The target is peptide methionine sulfoxide reductase B6 from Arabidopsis thaliana.

Target sequence: MNTSPKMEMEMKMETKAAPEAGMIKKSNEEWRTVLSPEQFKILREKSIEKRGSGEYVKLFEEGIYCCVGCGNPVYKSTTKFDSGCGWPAFFDAIPGAINRTEERAGLRYEITCTKCDGHLGHVLKNEGFPTPTDERHCVNSVALKFSSAITSQ

Starting nanobody, numbered sequentially along its chain: EVQLVESGGGLVQAGGSLRLFCAASGFTISDYYMAWLRQAPGKRREWVAMITTRGEKYYADSVKDRFTISRDNAKNTVSLQMNSLKPEDTAIYFCAALGVRRYRSVDSARHWGQGTQVTVSS

The predicted pose of the binder on its target:
């Protein structure tokens, strides 16, 4: 009597359910209904927008940048700087807003939104910026939605 | 020409105070985040403090509650008040600017001063 393969399959399916209290989970089909094709390619397929093309590359107004997939606040304007790289650059994220996945030890990490797991871009470290972190969070504008803080008198 | 010039360094006993100044010329600091960094002998340069264009202040944990960064956009200067100094604060202190201007090119992204020596004796 061989029951091992069925139990393993059931165990694998059960382990996906538990740990993301507050995390947004959607299928790719569901994501396609709420994201534009370009947003889907960036957030779900980890594409990179063309250098210099992004809406927020030269934006330096006061406000908050949110994940476009789920609305999670991920960056404050106060951490945005002009890195010269052709994408929006930040030296730090809002605490708890991003996850990092190592691509090159100590130097380069993929960054994703903690709430929806959407791909945002990369963090590069130790480039000689006079900032608290010496990090460059190189983020796709298409993955972000800016919310201005200066809208009233 | 673009310059950042630090001053106010010197020798001070542990527990003492010192105020550093940074004068900018050739550009207007109002569109820059201003920072202080330091380099002790044989160590990497470390970030110490930053002040944003809006006046928000950030400090390294090692200097928090002892150091105060300030900016004076009208005089185009930045200062660092250093209180309760310790021997481990001994370093060359550098002023730096980080570009956050609208319509700026990449060659204006950062500027550095030449540094001023601070020595804290025990």
């Amino acid at each position: 009597m061989n029951t091992s393969p069925k139990m393993e399959m059931e165990m694998k399916m059960e382990t996906k359910a538990a740990p993301e209290a507050g995390m947004i989970k959607k299928s790719n089909e569901e994501w396609r209904t709420v994201l534009s094709p370009e947003q889907f390619k960036i957030l779900r397929e980890k594409s990179i927008e063309k250098r210099g093309s992004g809406e927020y590359v030269k934006l330096f107004e006061e406000g908050i940048y949110c994940c476009v997939g789920c609305g999670n606040p991920v960056y404050k304007s106060t951490t945005k700087f002009d890195s010269g790289c052709g994408w929006p650059a930040f030296f730090d994220a809002i605490p708890g807003a991003i996850n990092r996945t190592e691509e090159r030890a100590g130097l380069r990490y993929e960054i994703t939104c903690t709430k929806c797991d959407g791909h945002l871009g990369h963090v590069l470290k130790n480039e000689g910026f006079p900032t608290p972190t010496d990090e460059r969070h190189c983020v796709n504008s298409v993955a972000l939605k800016f919310s201005s803080a200066i809208t009233s008198q | 020409e673009v310059q950042l010039v630090e001053s106010g360094g010197g020798l001070v006993q542990a527990g003492g105070s010192l105020r550093l100044f940074c004068a900018a010329s050739g550009f207007t600091i109002s569109d820059y985040y201003m920072a202080w960094l330091r380099q002790a002998p044989g160590k990497r340069r470390e970030w110490v403090a930053m002040i944003t264009t809006r006046g928000e202040k950030y400090y390294a944990d090692s200097v928090k509650d002892r150091f105060t960064i300030s900016r004076d956009n009208a005089k185009n200067t930045v200062s660092l008040q250093m209180n309760s100094l310790k021997p481990e604060d001994t370093a060359i202190y550098f002023c730096a600017a980080l570009g956050v201007r609208r319509y700026r090119s990449v060659d204006s992204a950062r500027h550095w001063g030449q540094g001023t020596q601070v020595t804290v004796s025990s």

All structures, and all verdicts on whether binding rises, falls or holds, are computed rather than measured.

What does V106H do in the binder's CDR3 loop?

Computed binding goes up, and this becomes the best design so far. Val106 only grazes the target's Gly84, and the more polar histidine makes no lasting contact, so the contacts do not explain the gain.

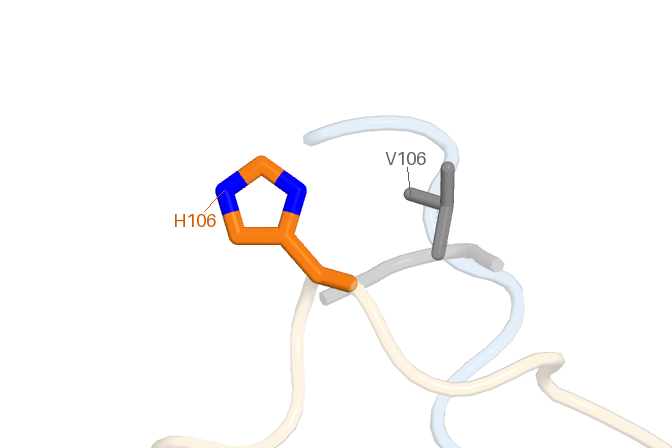
V106H with the old binder overlaid on the new pose, old side chain gray and new orange; target residues, blue in close-ups, are too distant to appear. Only one of the repeated predictions is pictured each time, with dashes for its possible hydrogen bonds; some don't hold up in repeat predictions, and the text doesn't count them.

How does the binder fare with E56I in CDR2 plus G99A and A109V in CDR3?

It ranks far lower, and the mutations are dropped. Beforehand, Glu56 brushes the target's Thr78, Gly99 forms a backbone-to-backbone hydrogen bond with target Asp82, and Ala109 rests against target Ser83. The variant cannot be placed reliably on the target, so there are no new contacts to show which mutation does the harm.

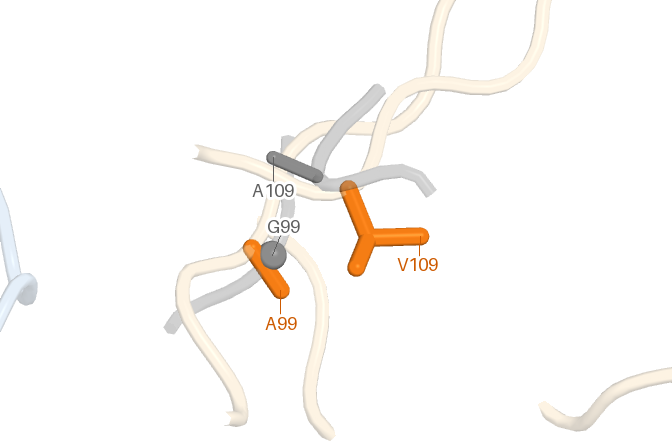
A109V and G99A, with the old binder overlaid on the new pose and no target residue near enough to draw.

What happens when CDR3 takes V100R, A109Q and R110F?

The variant is expected to be a weaker binder and is set aside. Arg100 trades valine's contact with target Phe81 for one with Phe60, and hydrogen-bonds to the target backbone at Ser77 and Lys80. Gln109 stays against target Ser83 and adds bonds to the backbone there and at Gly84. Phe110 loses arginine's bond to the backbone of target Glu127, but touches Phe81 and Pro130 as well as Phe129. Binder Leu98, meanwhile, loses target Pro130. A longer list of contacts need not mean a better design.

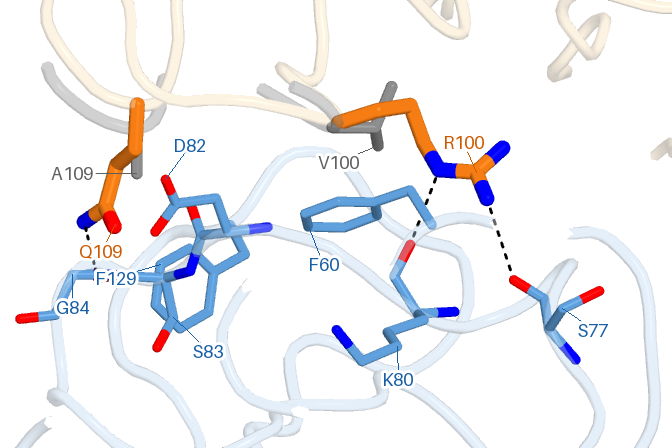
V100R and A109Q with target Phe60, Ser77, Lys80, Ser83 and Gly84.

Where do L98I, G99A and D107S, all in CDR3, leave the design?

It is inferior by the score, so the best design so far stands. Leu98 lies against the target's Phe81, Phe91, Pro130 and Thr131; isoleucine, which branches nearer the backbone, keeps Phe81 and Pro130 but exchanges the others for Phe129. Ala99 preserves the backbone bond to target Asp82, and position 107 has no stable contact either way. Altered packing at 98 may contribute, but the trial does not isolate it.

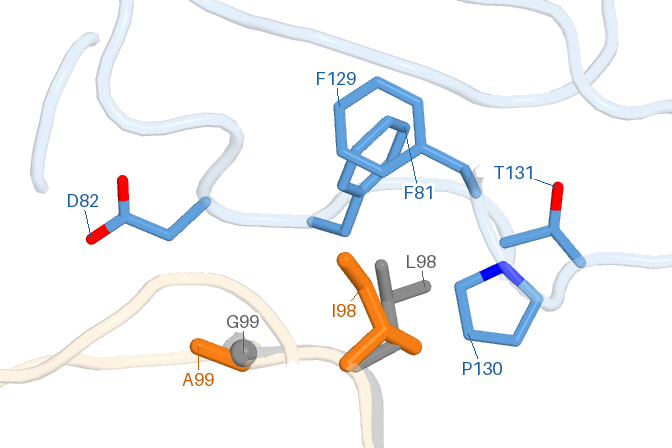
L98I and G99A with target Phe81, Asp82, Phe129, Pro130 and Thr131, the old binder overlaid on the new pose.

What comes of V100I, R102W and R110L in the same loop?

Computed binding goes down sharply, and none is kept. Position 100 moves from target Phe81 to Asp82. Arg102 lies against target Lys58, whereas the tryptophan settles among Phe81, Asp82, Ser83 and Phe129. Leu110 meets target Pro130 in place of Glu127 and Phe129. The whole binder shifts, and its Arg54 loses a salt bridge to target Glu62. The new hydrophobic side chains may together favor a different, poorer fit.

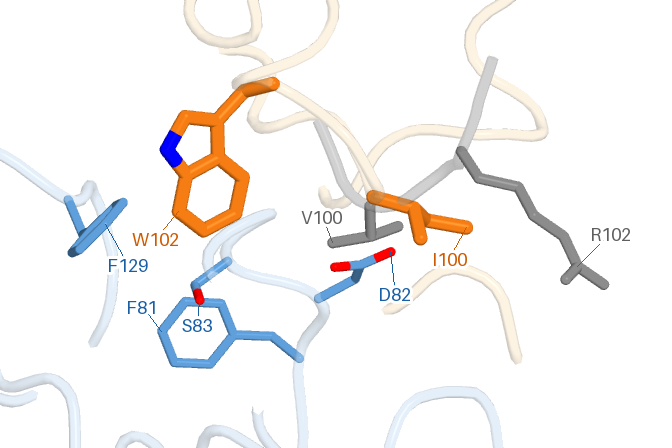
R102W and V100I with target Phe81, Asp82, Ser83 and Phe129, the old binder overlaid on the new pose.

What is the effect of Y33H in CDR1 together with H106S and S108P in CDR3?

The design ranks higher, and all three are carried forward. Tyr33 leans on target Thr78 and hydrogen-bonds to its backbone; the smaller histidine bonds to the backbone of Lys80 instead and touches Phe91. Binder Ala35, Met50 and Tyr58 gain contacts with target Pro130, Pro132 and Phe91, respectively, while some CDR3 contacts lapse. Positions 106 and 108 have no lasting target contact before or after, though proline could stiffen the loop. Credit belongs to the set.

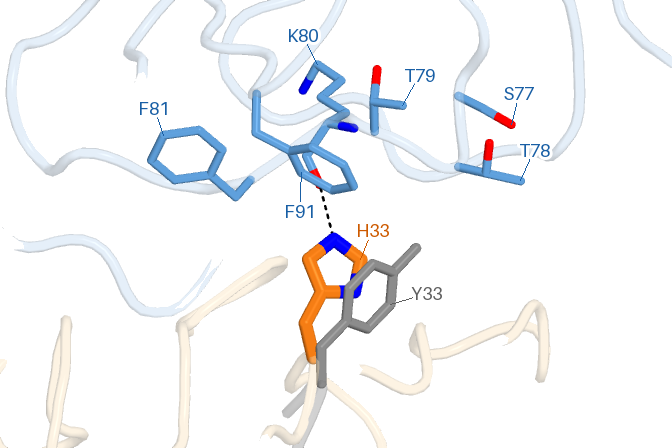
Y33H with target residues including Thr78, Lys80 and Phe91.

How do G99A, A109V and R110V in CDR3 affect the prediction?

A much weaker binder is expected, and the mutations are discarded. In the best design so far, Gly99 bonds to the backbone of target Asp82, Ala109 has no stable partner, and Arg110 bonds to the target backbone at Glu127 and Gly128 while lying against Phe129. No dependable pose emerges for the variant. G99A and A109V also occur together in the earlier trial that lacks one, which casts suspicion on the pair without proving it responsible.

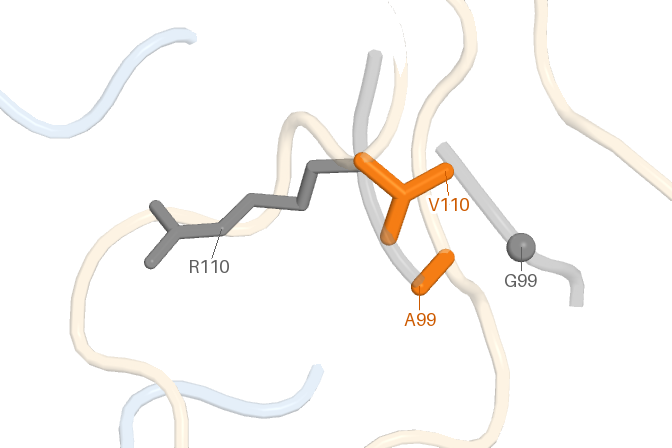
R110V and G99A, with the old binder overlaid on the new pose and no target residue within drawing range.

What does R102T in CDR3 do by itself?

It ranks lower, so arginine stays. By now Arg102 forms a salt bridge with the target's Asp82, which the short, neutral threonine replaces with a hydrogen bond. Binder Tyr58 also slips off target Phe91 and Pro132, and binder Arg101 off Phe60. A reasonable inference is that a long, positive side chain suits this acidic spot.

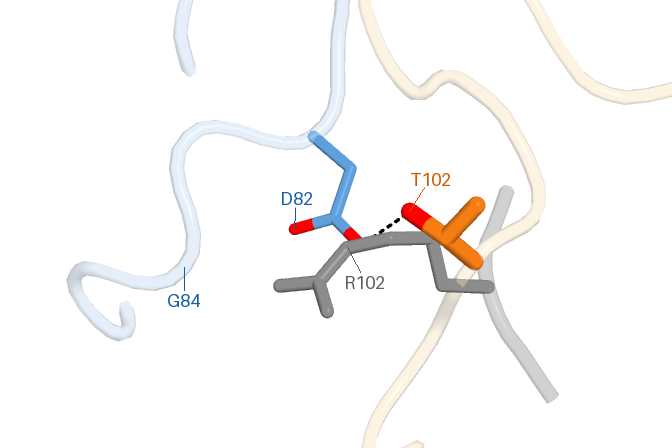
R102T with target Asp82 and Gly84.

How does D31N in CDR1, combined with T52Q and Y58I in CDR2, compare?

Computed binding is about level, and the mutations are not adopted. Position 31 makes no stable contact in either form. Gln52 reaches target Thr78, which threonine only skims, and bonds to its backbone. Ile58 largely gives up the tyrosine ring's contacts with target Phe91 and Pro132. A gain and a loss may cancel, or neither may matter much.

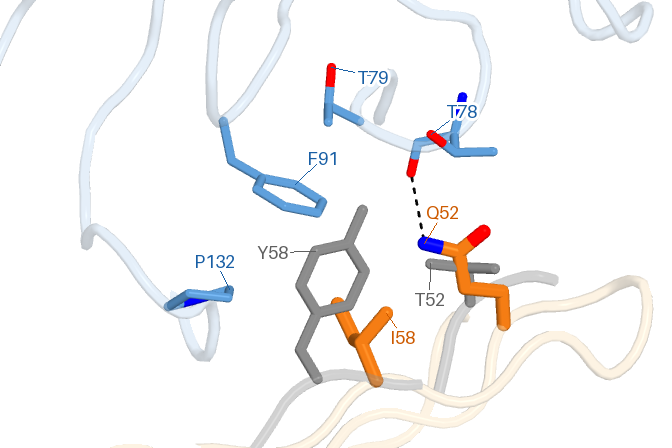
Y58I and T52Q with target Thr78, Thr79, Phe91 and Pro132.

What about E56T alone, in CDR2?

The variant ranks about the same, and Glu56 remains. Glutamate lies against the target's Thr78 and hydrogen-bonds to it, while the shorter threonine hardly reaches it. Binder Met50 also loses target Pro132. These contacts appear to add little in this setting.

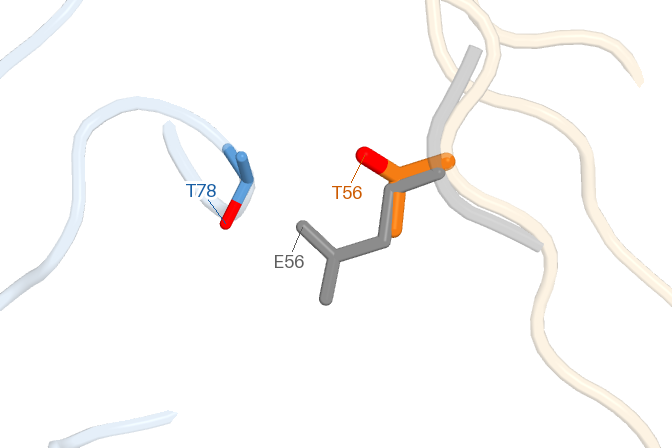
E56T with target Thr78.

What follows from H33T, M50L and G99A, one in each CDR?

The result is far inferior by the score and is not kept. Before mutation, His33 bonds to the backbone of target Lys80 and touches Phe91, Met50 spans target Phe91, Thr131 and Pro132, and Gly99 holds the backbone of target Asp82. Shorter or branched side chains at 33 and 50 might fit poorly around Phe91, but the variant's placement is too uncertain to check this or to separate it from G99A.

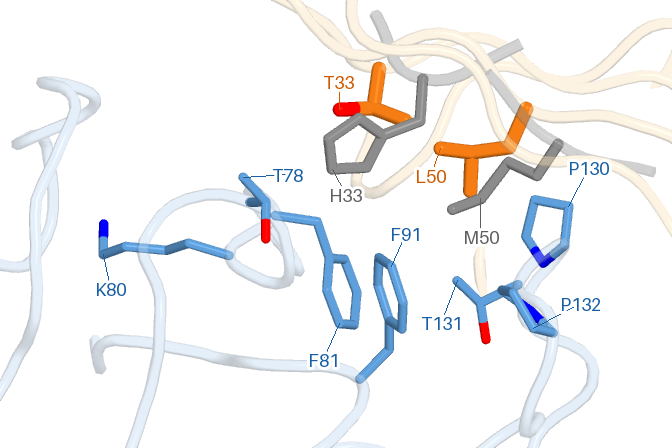
M50L and H33T with target residues including Lys80, Phe91, Thr131 and Pro132.

What results from S30I in CDR1, R54A in CDR2 and R110V in CDR3?

Computed binding goes up slightly, making this the best design so far. Position 30 stays clear of the target, and Ala54 forfeits the salt bridge to target Glu62. Val110 loses arginine's bonds to the target backbone at Glu127 and Gly128, but keeps Phe129 and adds Pro130, both suitable neighbors for a nonpolar side chain. Binder Leu98 and Trp112 lose that proline, while binder Arg102 and Ala109 gain contacts with target Ser83. No single mutation can be credited, but both replaced arginines are dispensable in this combination.

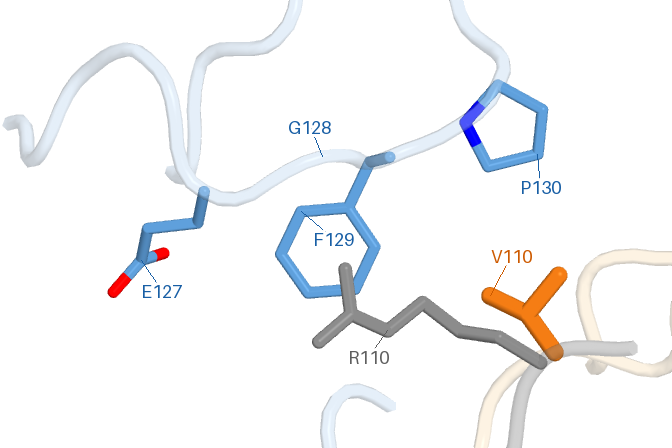
R110V with target Glu127, Gly128, Phe129 and Pro130.

How does the design respond to V100L in CDR3?

It is expected to bind more weakly, so valine stays. Val100 only skims the target's Phe60, Lys80, Phe81 and Asp82. The longer leucine presses against Phe60 and Lys80 and gains a backbone bond to Asp82. However, binder Arg102 and Ala109 lose target Ser83, and binder Val110 loses Phe129, suggesting that extra bulk here unsettles the rest of the loop.

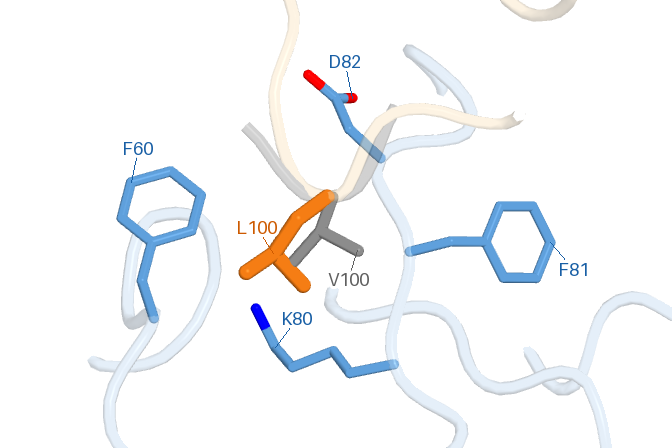
V100L with target Phe60, Lys80, Phe81 and Asp82.

Where does a variant with I30S and D31N in CDR1 and E56I in CDR2 stand?

It is roughly equal by the score, and the best design so far is unchanged. Neither CDR1 position engages the target. Ile56 keeps contact with target Thr78 but cannot make glutamate's hydrogen bond to it or its salt bridge with Lys76. As with E56T, the polar contacts at 56 seem optional.

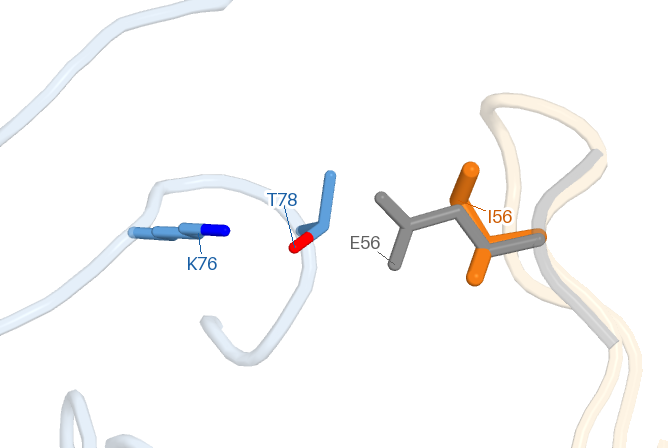
E56I with target Lys76 and Thr78.

What happens with L98F in CDR3?

Computed binding goes down steeply, and leucine is retained. Leu98 sits against the target's Phe81 and Phe129. Phenylalanine keeps Phe81 but meets Pro130 and Thr131 instead of Phe129, and binder Ala35, Met50 and Glu56 lose their packing against target Pro130, Pro132 and Thr78. The rigid ring is probably too large to let the surrounding surfaces close together.

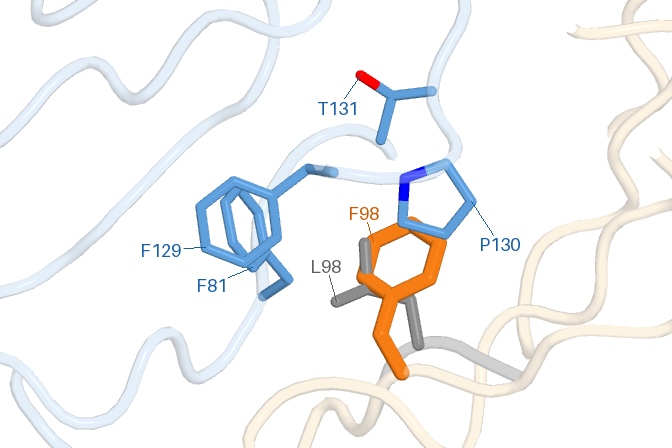
L98F with target Phe81, Phe129, Pro130 and Thr131.

How does the binder do with T52L in CDR2 plus V100N and R102Y in CDR3?

It ranks far lower, and the mutations are left behind. Position 52 remains in only glancing contact, while Asn100 gains bonds to the target backbone at Ser77 and Lys80. Tyr102 lies against target Lys58 and Phe60, giving up arginine's salt bridge with Asp82 and bond to Ser83. Binder His33 also switches its bond from target Lys80 to Thr78. Losing the salt bridge is a plausible cost, given R102T, but may not account for the whole drop.

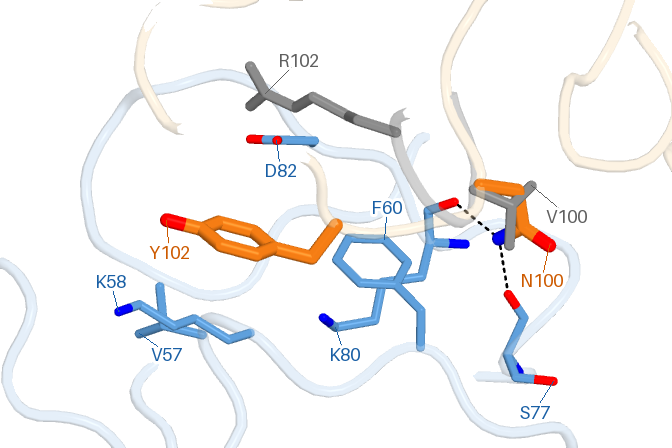
R102Y and V100N with target Lys58, Phe60, Ser77, Lys80 and Asp82, the old binder overlaid on the new pose.

Which design ranks highest overall?

It is the one carrying S30I, Y33H, R54A, V106S, S108P and R110V relative to the start. It ranks far above the starting nanobody, and its interface is predicted with confidence.

Final sequence: EVQLVESGGGLVQAGGSLRLFCAASGFTIIDYHMAWLRQAPGKRREWVAMITTAGEKYYADSVKDRFTISRDNAKNTVSLQMNSLKPEDTAIYFCAALGVRRYRSSDPAVHWGQGTQVTVSS

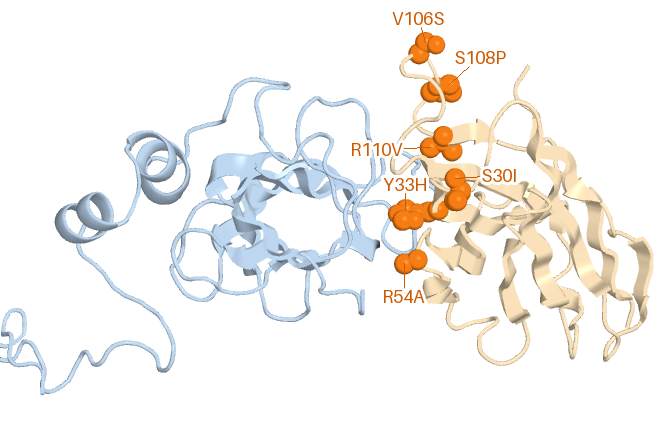
The whole final complex, target pale blue and binder pale orange, with side chains that differ from the start as orange spheres.

What does this target want from a binder?

The predictions favor close nonpolar cover for the target's phenylalanines and prolines. Binder Ala35, Leu37, Ala96 and Val110 surround target Pro130, while binder Trp47, Met50 and Tyr58 cover the patch formed by Phe91, Thr131 and Pro132, although none of these is tested alone. Single mutations give firmer support to three CDR3 choices: leucine at 98 against target Phe81 and Phe129, a compact valine at 100, and a positive arginine at 102 beside target Asp82. The favored design also hydrogen-bonds to the target backbone through His33 and Gly99, and has a polar residue in place of valine at 106.

Salt bridges from binder positions 54 and 56 appear optional. The predictions disfavor an aromatic ring at 98, larger side chains at 100 and loss of the arginine at 102. Every variant containing G99A also ranks lower, though always alongside other mutations, so glycine is the safer choice there.